The target is a bacterial DUF465 domain-containing protein.

Target sequence: MNREEIIKRLLEESKEFRYHYERHKELDDQIDKLERHHPMTHELEMEIERLKRERLYHKDMIEVLIQGYMKAHA

Starting nanobody, numbered sequentially along the chain: QVQLQESGGGLVQAGDSLRLSCTTSGSTSSINAFGWFRQAPGEEREFGASIHKSGFTHYADSVKGRFTISRDNAKNTVYLQMNSLKAEDTAVYYCAAGRTPGSMEEGNYAYWGQGTQVTVSS

The predicted pose of the binder on its target:
Amino acid sequence: MNREEIIKRLLEESKEFRYHYERHKELDDQIDKLERHHPMTHELEMEIERLKRERLYHKDMIEVLIQGYMKAHA
Amino acid sequence: QVQLQESGGGLVQAGDSLRLSCTTSGSTSSINAFGWFRQAPGEEREFGASIHKSGFTHYADSVKGRFTISRDNAKNTVYLQMNSLKAEDTAVYYCAAGRTPGSMEEGNYAYWGQGTQVTVSS
């Protein structure tokens, strides 16, 4: 079972996975919008950095859940 | 594998500040999160704060706004800044490290220090 198939199954089966996956997408969109804003202020840079930290947390949770699924179905 | 050593504990007065340090060594490339837990006499060990490798943090409600967890990757050190200390904060404080991003759950942390005593007198 490849990664894409595992993601589809986790989106259907896991509320926890959906939360992290959707939050990651929301943060990705928010960061993209903010990075296009001008002028780039110190306050805006700090907000972007904060969002990037949270995005990476959700990415790592996504990877842990994918790896856990792989072990359970190996 | 991974060794954790806490320092900075001691006896302080209510209202004081104290900073704990946790030096990490060994095979740390697989560590995704660090945490501080505490255990008062006769009580179960409880979550205090955690920091993910990205810098994203979680705090127990009892310490939120007073405690700050931070990390200095260059020094392989995790800090707990404790402000406005209360008698209720008296405990042994443990540094912990885990391979998952798991934040508040004690079971998510595989490596533990031996603890440092913090005593807050009124």

All structures and binding outcomes here come from computed models of the complex, not from measurement.

The first mutant changes the binder's serine 54 to methionine and proline 101 to isoleucine. Ser54, in CDR2, hydrogen bonds to the backbone of target Arg53 and rests against Arg53 and Leu56. Pro101, in CDR3, sits on target Tyr57, Asp60, Met61 and Val64. As modelled, this mutant should bind far less avidly than the reference, the best design so far, which here is the starting nanobody. No reliable binding arrangement emerges, perhaps because both loops are disturbed together.

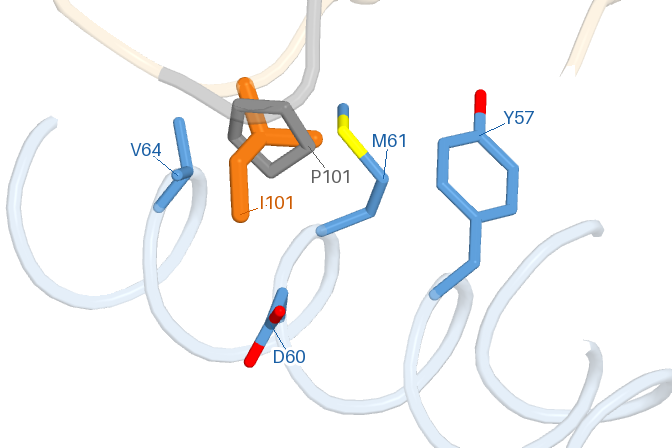
Proline 101 to isoleucine beside target Tyr57, Asp60, Met61 and Val64, with the old side chain gray, the new one orange and target residues blue. Only one of the repeated predictions is pictured each time, with dashes for its possible hydrogen bonds; only those that persist from model to model count as bonds in the text.

The second mutant changes asparagine 32 to aspartate in CDR1, where it grazes target Asp60, and serine 54 to arginine, beside target Arg53. It is expected to show much weaker binding than the reference. Its placement is uncertain, but each edit may bring like charges together.

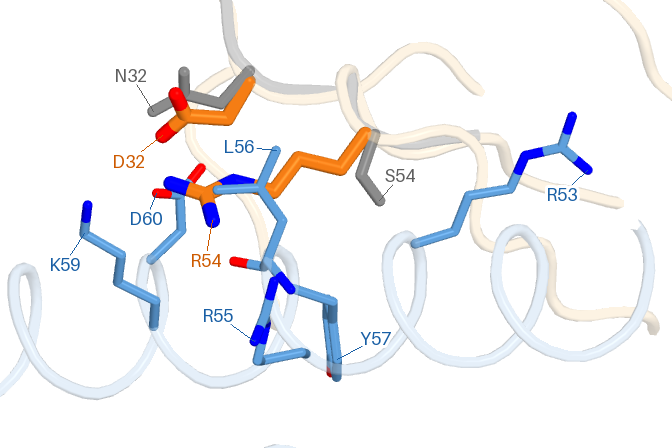
Serine 54 to arginine and asparagine 32 to aspartate, overlaid on the reference pose near target Arg53 and Asp60.

The third mutant changes serine 54 to threonine and glycine 55 to alanine, both at target Arg53, which Gly55 only brushes. Carrying these edits, the binder is predicted to bind far worse, with no dependable pose. Threonine keeps a hydroxyl, so the added methyl groups may be crowding or reshaping the CDR2 turn.

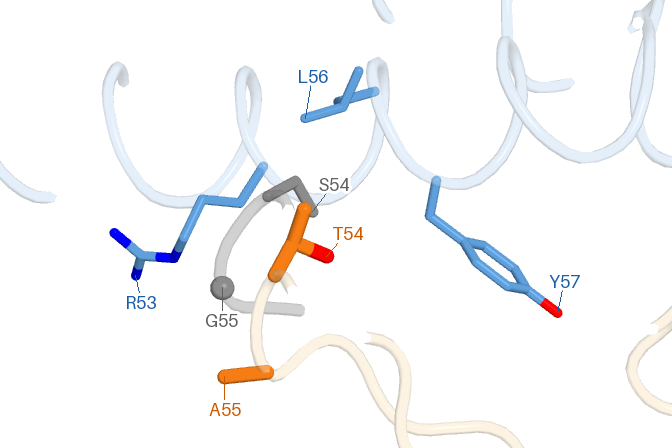
Serine 54 to threonine and glycine 55 to alanine near target Arg53, Leu56 and Tyr57.

The fourth mutant pairs serine 54 to arginine with phenylalanine 56 to glutamine. Phe56, also in CDR2, lies against target Glu54 and Tyr57. The modelled grip is much looser than before, and the new contacts cannot be assigned. Losing the aromatic surface against Tyr57 is one plausible cause, and the arginine is another.

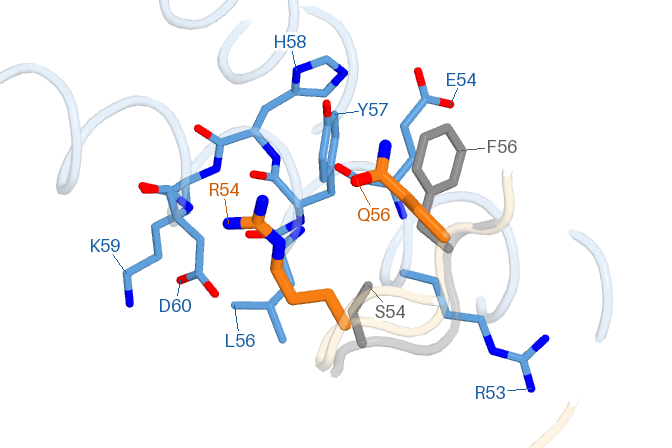
Serine 54 to arginine and phenylalanine 56 to glutamine, overlaid on the reference pose near target Arg53, Glu54 and Tyr57.

The fifth mutant changes phenylalanine 56 to isoleucine, proline 101 to valine and, further along CDR3, serine 103 to phenylalanine. All three original residues meet target Tyr57, Ser103 only lightly. The binder is expected to bind far less avidly than the reference. It finds no convincing position, suggesting that hydrophobicity alone is not enough around Tyr57 and that shape matters too.

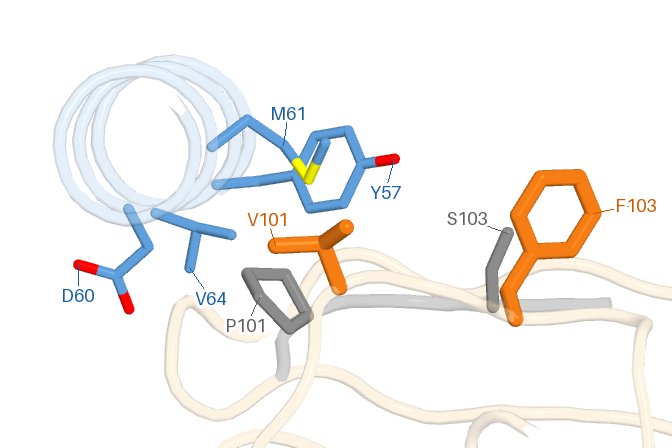
Proline 101 to valine and serine 103 to phenylalanine, overlaid on the reference pose near target Tyr57, Met61 and Val64.

The sixth mutant combines serine 54 to arginine with threonine 100 to serine and glutamate 105 to serine, the latter two at CDR3 positions without lasting target contact. It is predicted to show much weaker binding. No pose is trustworthy, but suspicion falls on the arginine, which replaces the only contacting residue of the three and brings positive charge toward target Arg53.

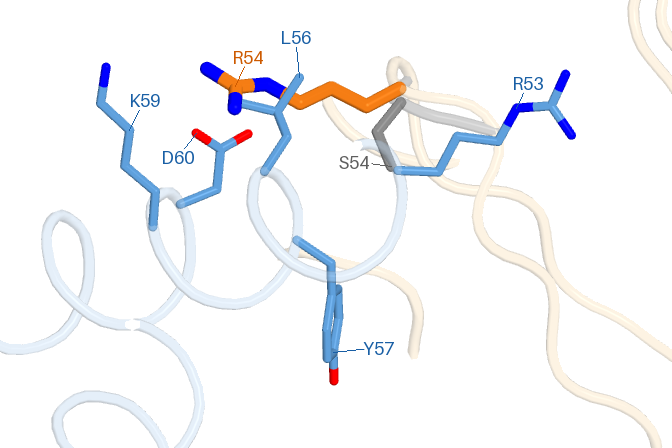
Serine 54 to arginine, overlaid on the reference pose near target Arg53, Leu56 and Lys59.

The seventh mutant changes phenylalanine 56 to tyrosine, serine 103 to glycine and asparagine 108 to leucine. Phe56 rests on target Glu54 and Tyr57, Ser103 grazes Tyr57, and Asn108 in CDR3 has no consistent partner. Carrying these edits, the binder is predicted to bind far better, and it becomes the reference. Tyr56 keeps the ring's contacts and also reaches target Arg53, while Gly103 and Leu108 make no steady contact. A hydroxyl-bearing ring plausibly suits this partly charged patch, although the CDR3 edits may contribute through loop shape.

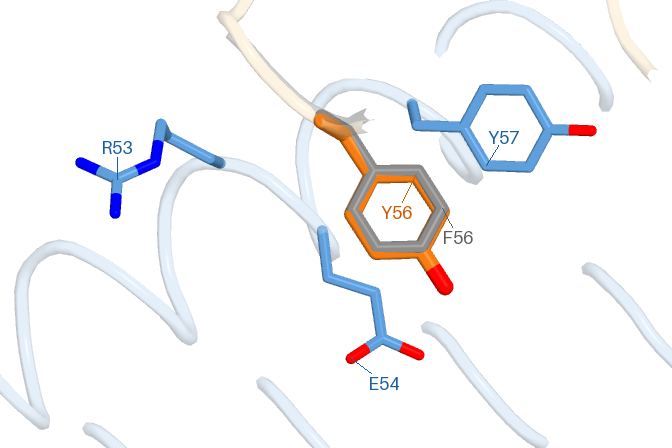
Phenylalanine 56 to tyrosine beside target Arg53, Glu54 and Tyr57.

The eighth mutant changes serine 54 to threonine, proline 101 to phenylalanine and glycine 102 to aspartate. Ser54 and Pro101 hold their original contacts, and Gly102 in CDR3 skims target Tyr57. The expected grip is far looser than that of the new reference. The complex is poorly defined, possibly because phenylalanine is too bulky for the place proline fills.

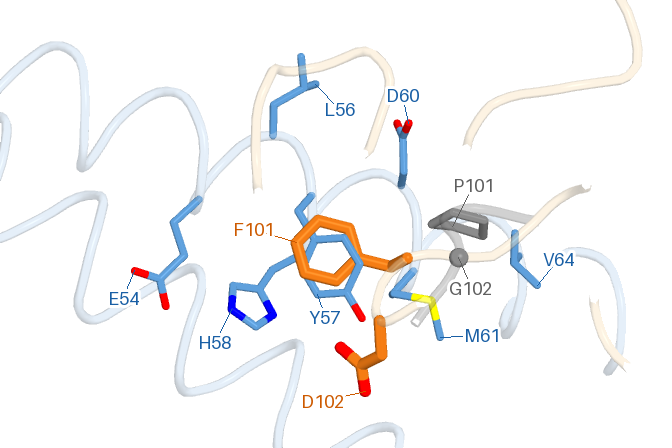
Proline 101 to phenylalanine and glycine 102 to aspartate, overlaid on the reference pose near target Tyr57, Asp60 and Met61.

The ninth mutant changes serine 54 to aspartate, tyrosine 56 to leucine and proline 101 to leucine. Together the old residues span the target helix from Arg53 to Val64. As modelled, this binder should bind much less avidly than the reference, and it cannot be placed reliably. Flexible leucines may be poor substitutes for a flat aromatic ring and a rigid proline.

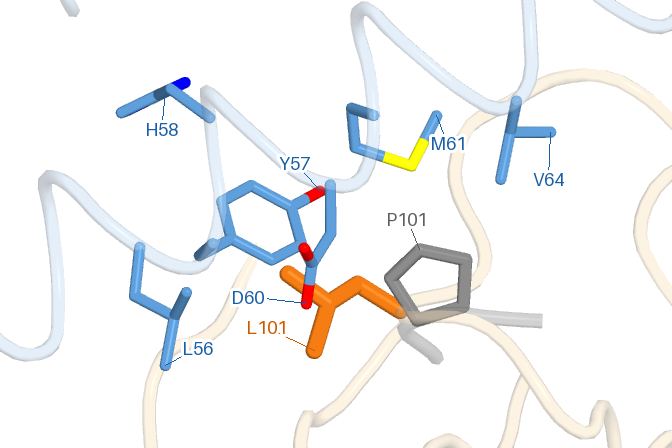
Proline 101 to leucine beside target Tyr57, Asp60, Met61 and Val64.

The tenth mutant changes serine 54 to proline at target Arg53, with proline 101 to aspartate and glycine 102 to asparagine at target Tyr57. It is expected to show far weaker binding. With no clear pose, the reasons are conjecture: Pro54 cannot donate a hydrogen bond, and Asp101 would put negative charge beside target Asp60 and the nonpolar Met61 and Val64.

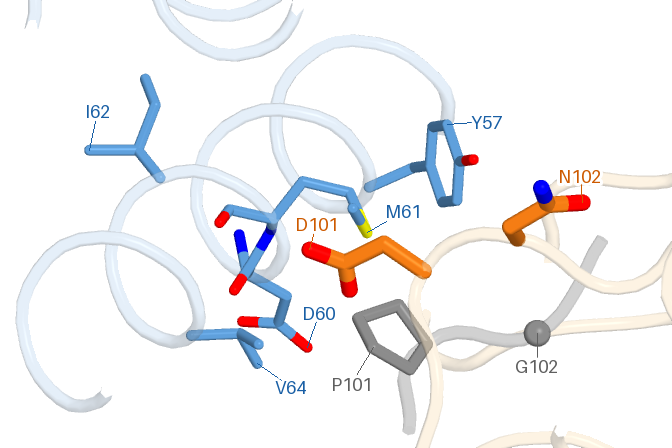
Proline 101 to aspartate and glycine 102 to asparagine, overlaid on the reference pose near target Tyr57, Asp60 and Met61.

The eleventh mutant changes histidine 58 to tyrosine and glycine 107 to glutamate. The binder's His58, in CDR2, leans on target Tyr57, whereas Gly107 in CDR3 has no regular contact. Carrying both edits, the binder is predicted to bind far worse. Tyr58 only grazes Tyr57, and Glu107 finds no steady partner. The larger ring may fit poorly in this pose, though an indirect effect of the glutamate is also possible.

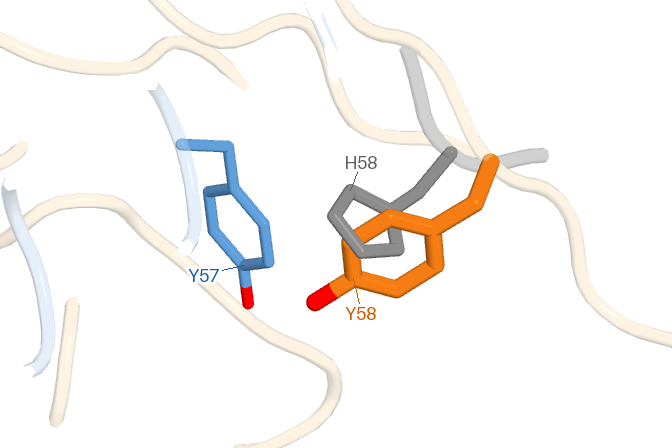
Histidine 58 to tyrosine beside target Tyr57.

The twelfth mutant changes tyrosine 56 to lysine, proline 101 to glycine and glycine 102 to glutamate, all at positions touching target Tyr57. Its computed grip is much looser than before, and no definite arrangement appears. Removing both rings probably strips away packing surface, while glycine may slacken CDR3.

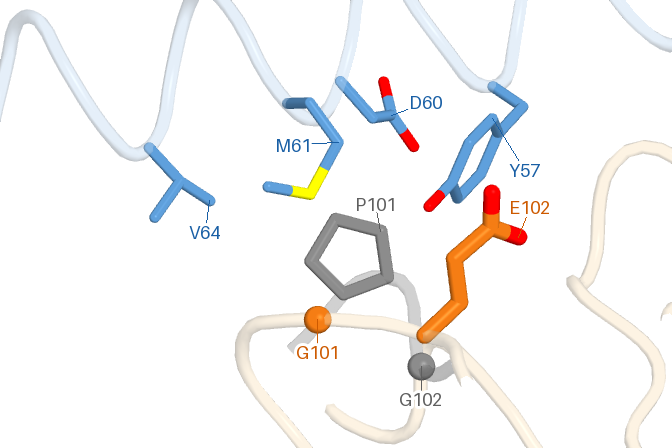
Proline 101 to glycine and glycine 102 to glutamate, overlaid on the reference pose near target Tyr57, Asp60 and Met61.

The thirteenth mutant changes serine 54 to threonine, glycine 55 to alanine and tyrosine 56 to histidine, a CDR2 stretch adjoining target Arg53. It is expected to bind far less avidly than the reference, and its contacts are unresolved. The first two edits were already unfavorable together in the third mutant, so little can be inferred about histidine.

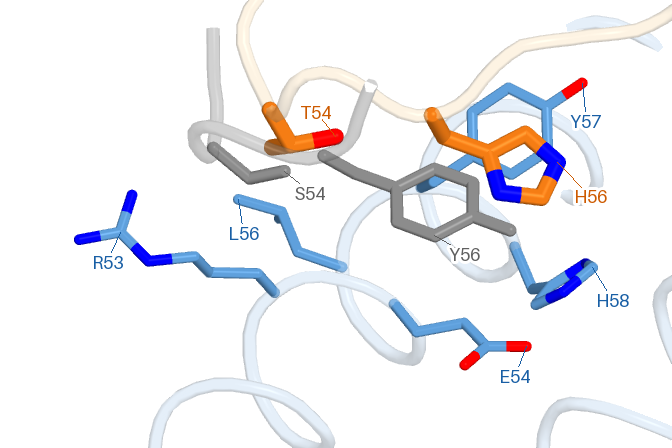
Tyrosine 56 to histidine and serine 54 to threonine near target Arg53, Glu54 and Tyr57.

The fourteenth mutant returns tyrosine 56 to phenylalanine and changes glycine 103 to proline. Tyr56 covers target Arg53, Glu54 and Tyr57, while Gly103 has no stable contact. The mutant is predicted to show much weaker binding, and it lacks a credible pose. Phenylalanine packed against the target in the starting design, so the lost hydroxyl may be only part of the cause, with proline perhaps distorting CDR3.

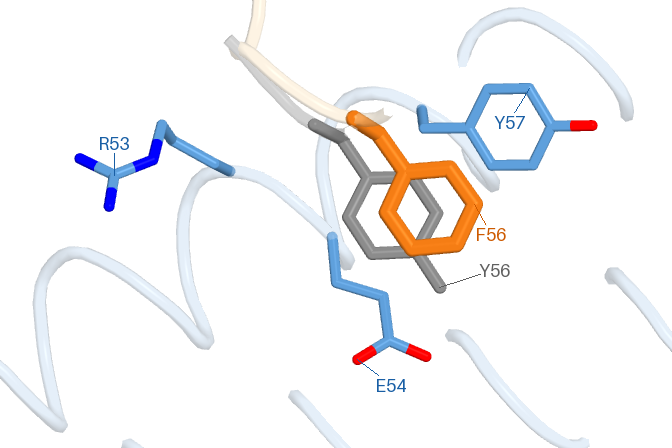
Tyrosine 56 to phenylalanine beside target Arg53, Glu54 and Tyr57.

The fifteenth mutant changes serine 54 to glutamate and histidine 58 to tyrosine. Ser54 hydrogen bonds to the backbone of target Arg53, and His58 lies on target Tyr57. Carrying these edits, the binder is predicted to bind far better, and it becomes the reference.

The binder shifts on the target. Its Glu54 only brushes target Arg53, while Tyr58 now lies against target Glu16 and Tyr19. Binder Tyr56 gains a hydrogen bond to the backbone of target Glu54, framework Asp61 forms a salt bridge with target Lys15, and Thr100 meets target Val64. In exchange, His52 in CDR2 gives up its packing against target Leu56 and Asp60 and its hydrogen bond to Asp60. Tyr58 appeared in the unfavorable eleventh mutant, and all earlier mutants replacing Ser54 fared poorly, so the two edits may cooperate: glutamate could release the old anchor while tyrosine supports the new pose. Neither is tested alone.

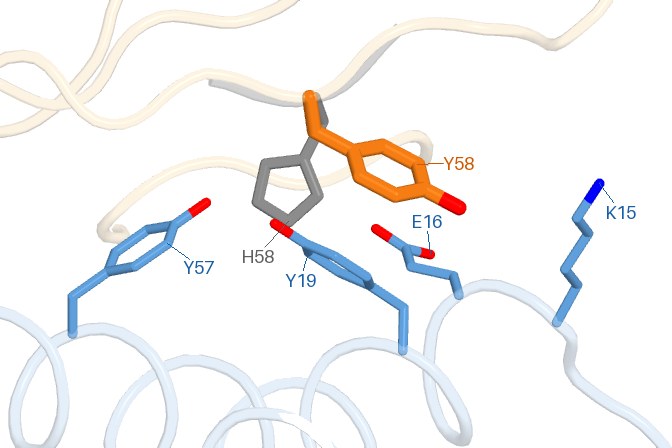
Histidine 58 to tyrosine near target Lys15, Glu16, Tyr19 and Tyr57, with the earlier binder overlaid on the mutant's pose.

The sixteenth mutant changes tyrosine 56 to phenylalanine, tyrosine 58 to arginine and threonine 100 to serine. Tyr56 engages target Glu54 and Tyr57, Tyr58 meets Glu16 and Tyr19, and Thr100 touches Val64. The modelled grip is far looser than before. Phe56 lies against target Arg53, Glu54 and Tyr57 but loses the backbone hydrogen bond, Arg58 keeps only Tyr19, and Ser100 has no steady contact. A hydrogen bond from the backbone of binder Met104 to target Glu16 also disappears. The missing hydroxyl, ring and methyl group may each account for part of the loss.

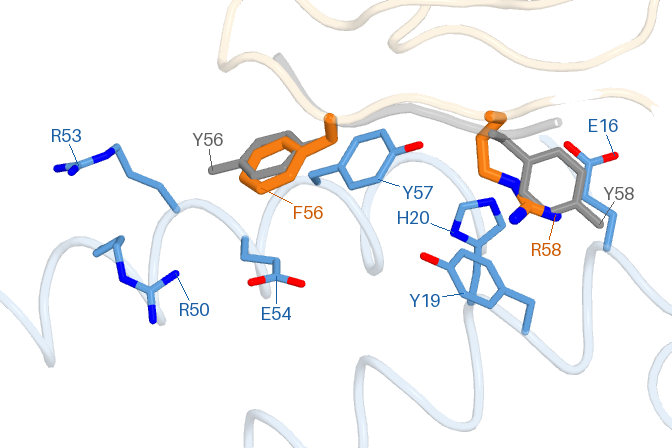
Tyrosine 56 to phenylalanine and tyrosine 58 to arginine near target Glu16, Tyr19, Glu54 and Tyr57.

The seventeenth mutant changes tyrosine 58 to aspartate, glycine 102 to alanine and methionine 104 to phenylalanine. Tyr58 rests on target Glu16 and Tyr19, Gly102 skims target Met61, and Met104 in CDR3 both packs against and hydrogen bonds to Glu16. As modelled, the binder should bind much less avidly than the reference. No reliable pose remains, plausibly because aspartate removes a ring and repels Glu16, though the CDR3 edits could also crowd the interface.

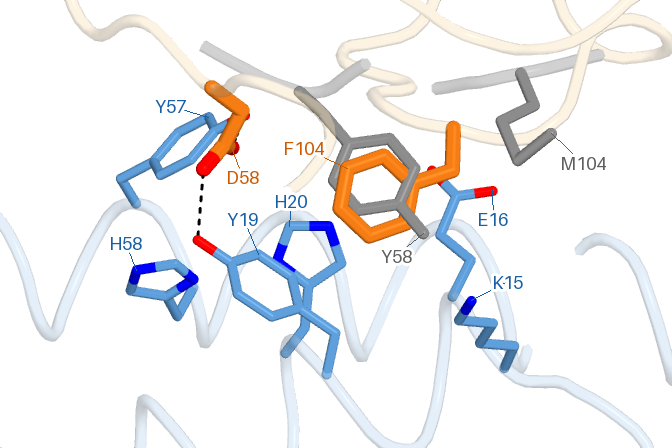
Tyrosine 58 to aspartate and methionine 104 to phenylalanine near target Lys15, Glu16 and Tyr19.

The best design overall is the fifteenth mutant, which has a confidently modelled interface and is predicted to bind far better than the start. It carries serine 54 to glutamate, phenylalanine 56 to tyrosine, histidine 58 to tyrosine, serine 103 to glycine and asparagine 108 to leucine.

Final sequence: QVQLQESGGGLVQAGDSLRLSCTTSGSTSSINAFGWFRQAPGEEREFGASIHKEGYTYYADSVKGRFTISRDNAKNTVYLQMNSLKAEDTAVYYCAAGRTPGGMEEGLYAYWGQGTQVTVSS

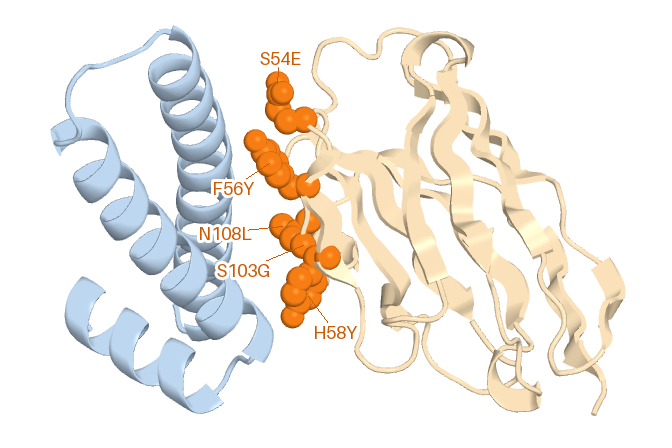
The whole final complex, with the target pale blue, the binder pale orange and side chains that differ from the start as orange spheres.

For this helical surface, the predictions favor two tyrosines in CDR2. Tyr56 offers a ring to target Tyr57 and a hydrogen bond to the backbone of target Glu54, while Tyr58 covers target Glu16 and Tyr19 in the shifted pose. In CDR3 they favor compact, rigid Pro101 against target Tyr57, Asp60, Met61 and Val64, with Thr100 and Leu108 adding nonpolar contact at Val64. The binder's His52 ring on Tyr57, its Met104 at Glu16 and its acidic Asp61 opposite Lys15 complete the interface.

The predictions disfavor mutants that replace Pro101, remove the ring at binder position 56, put a charge at 58 or enlarge Gly55 or Gly102, although all these edits came in combination with others. Binder position 54 appears to depend on the pose: serine suits the original one and glutamate accompanies the shifted one, while every mutant with arginine or threonine there is predicted to bind far worse.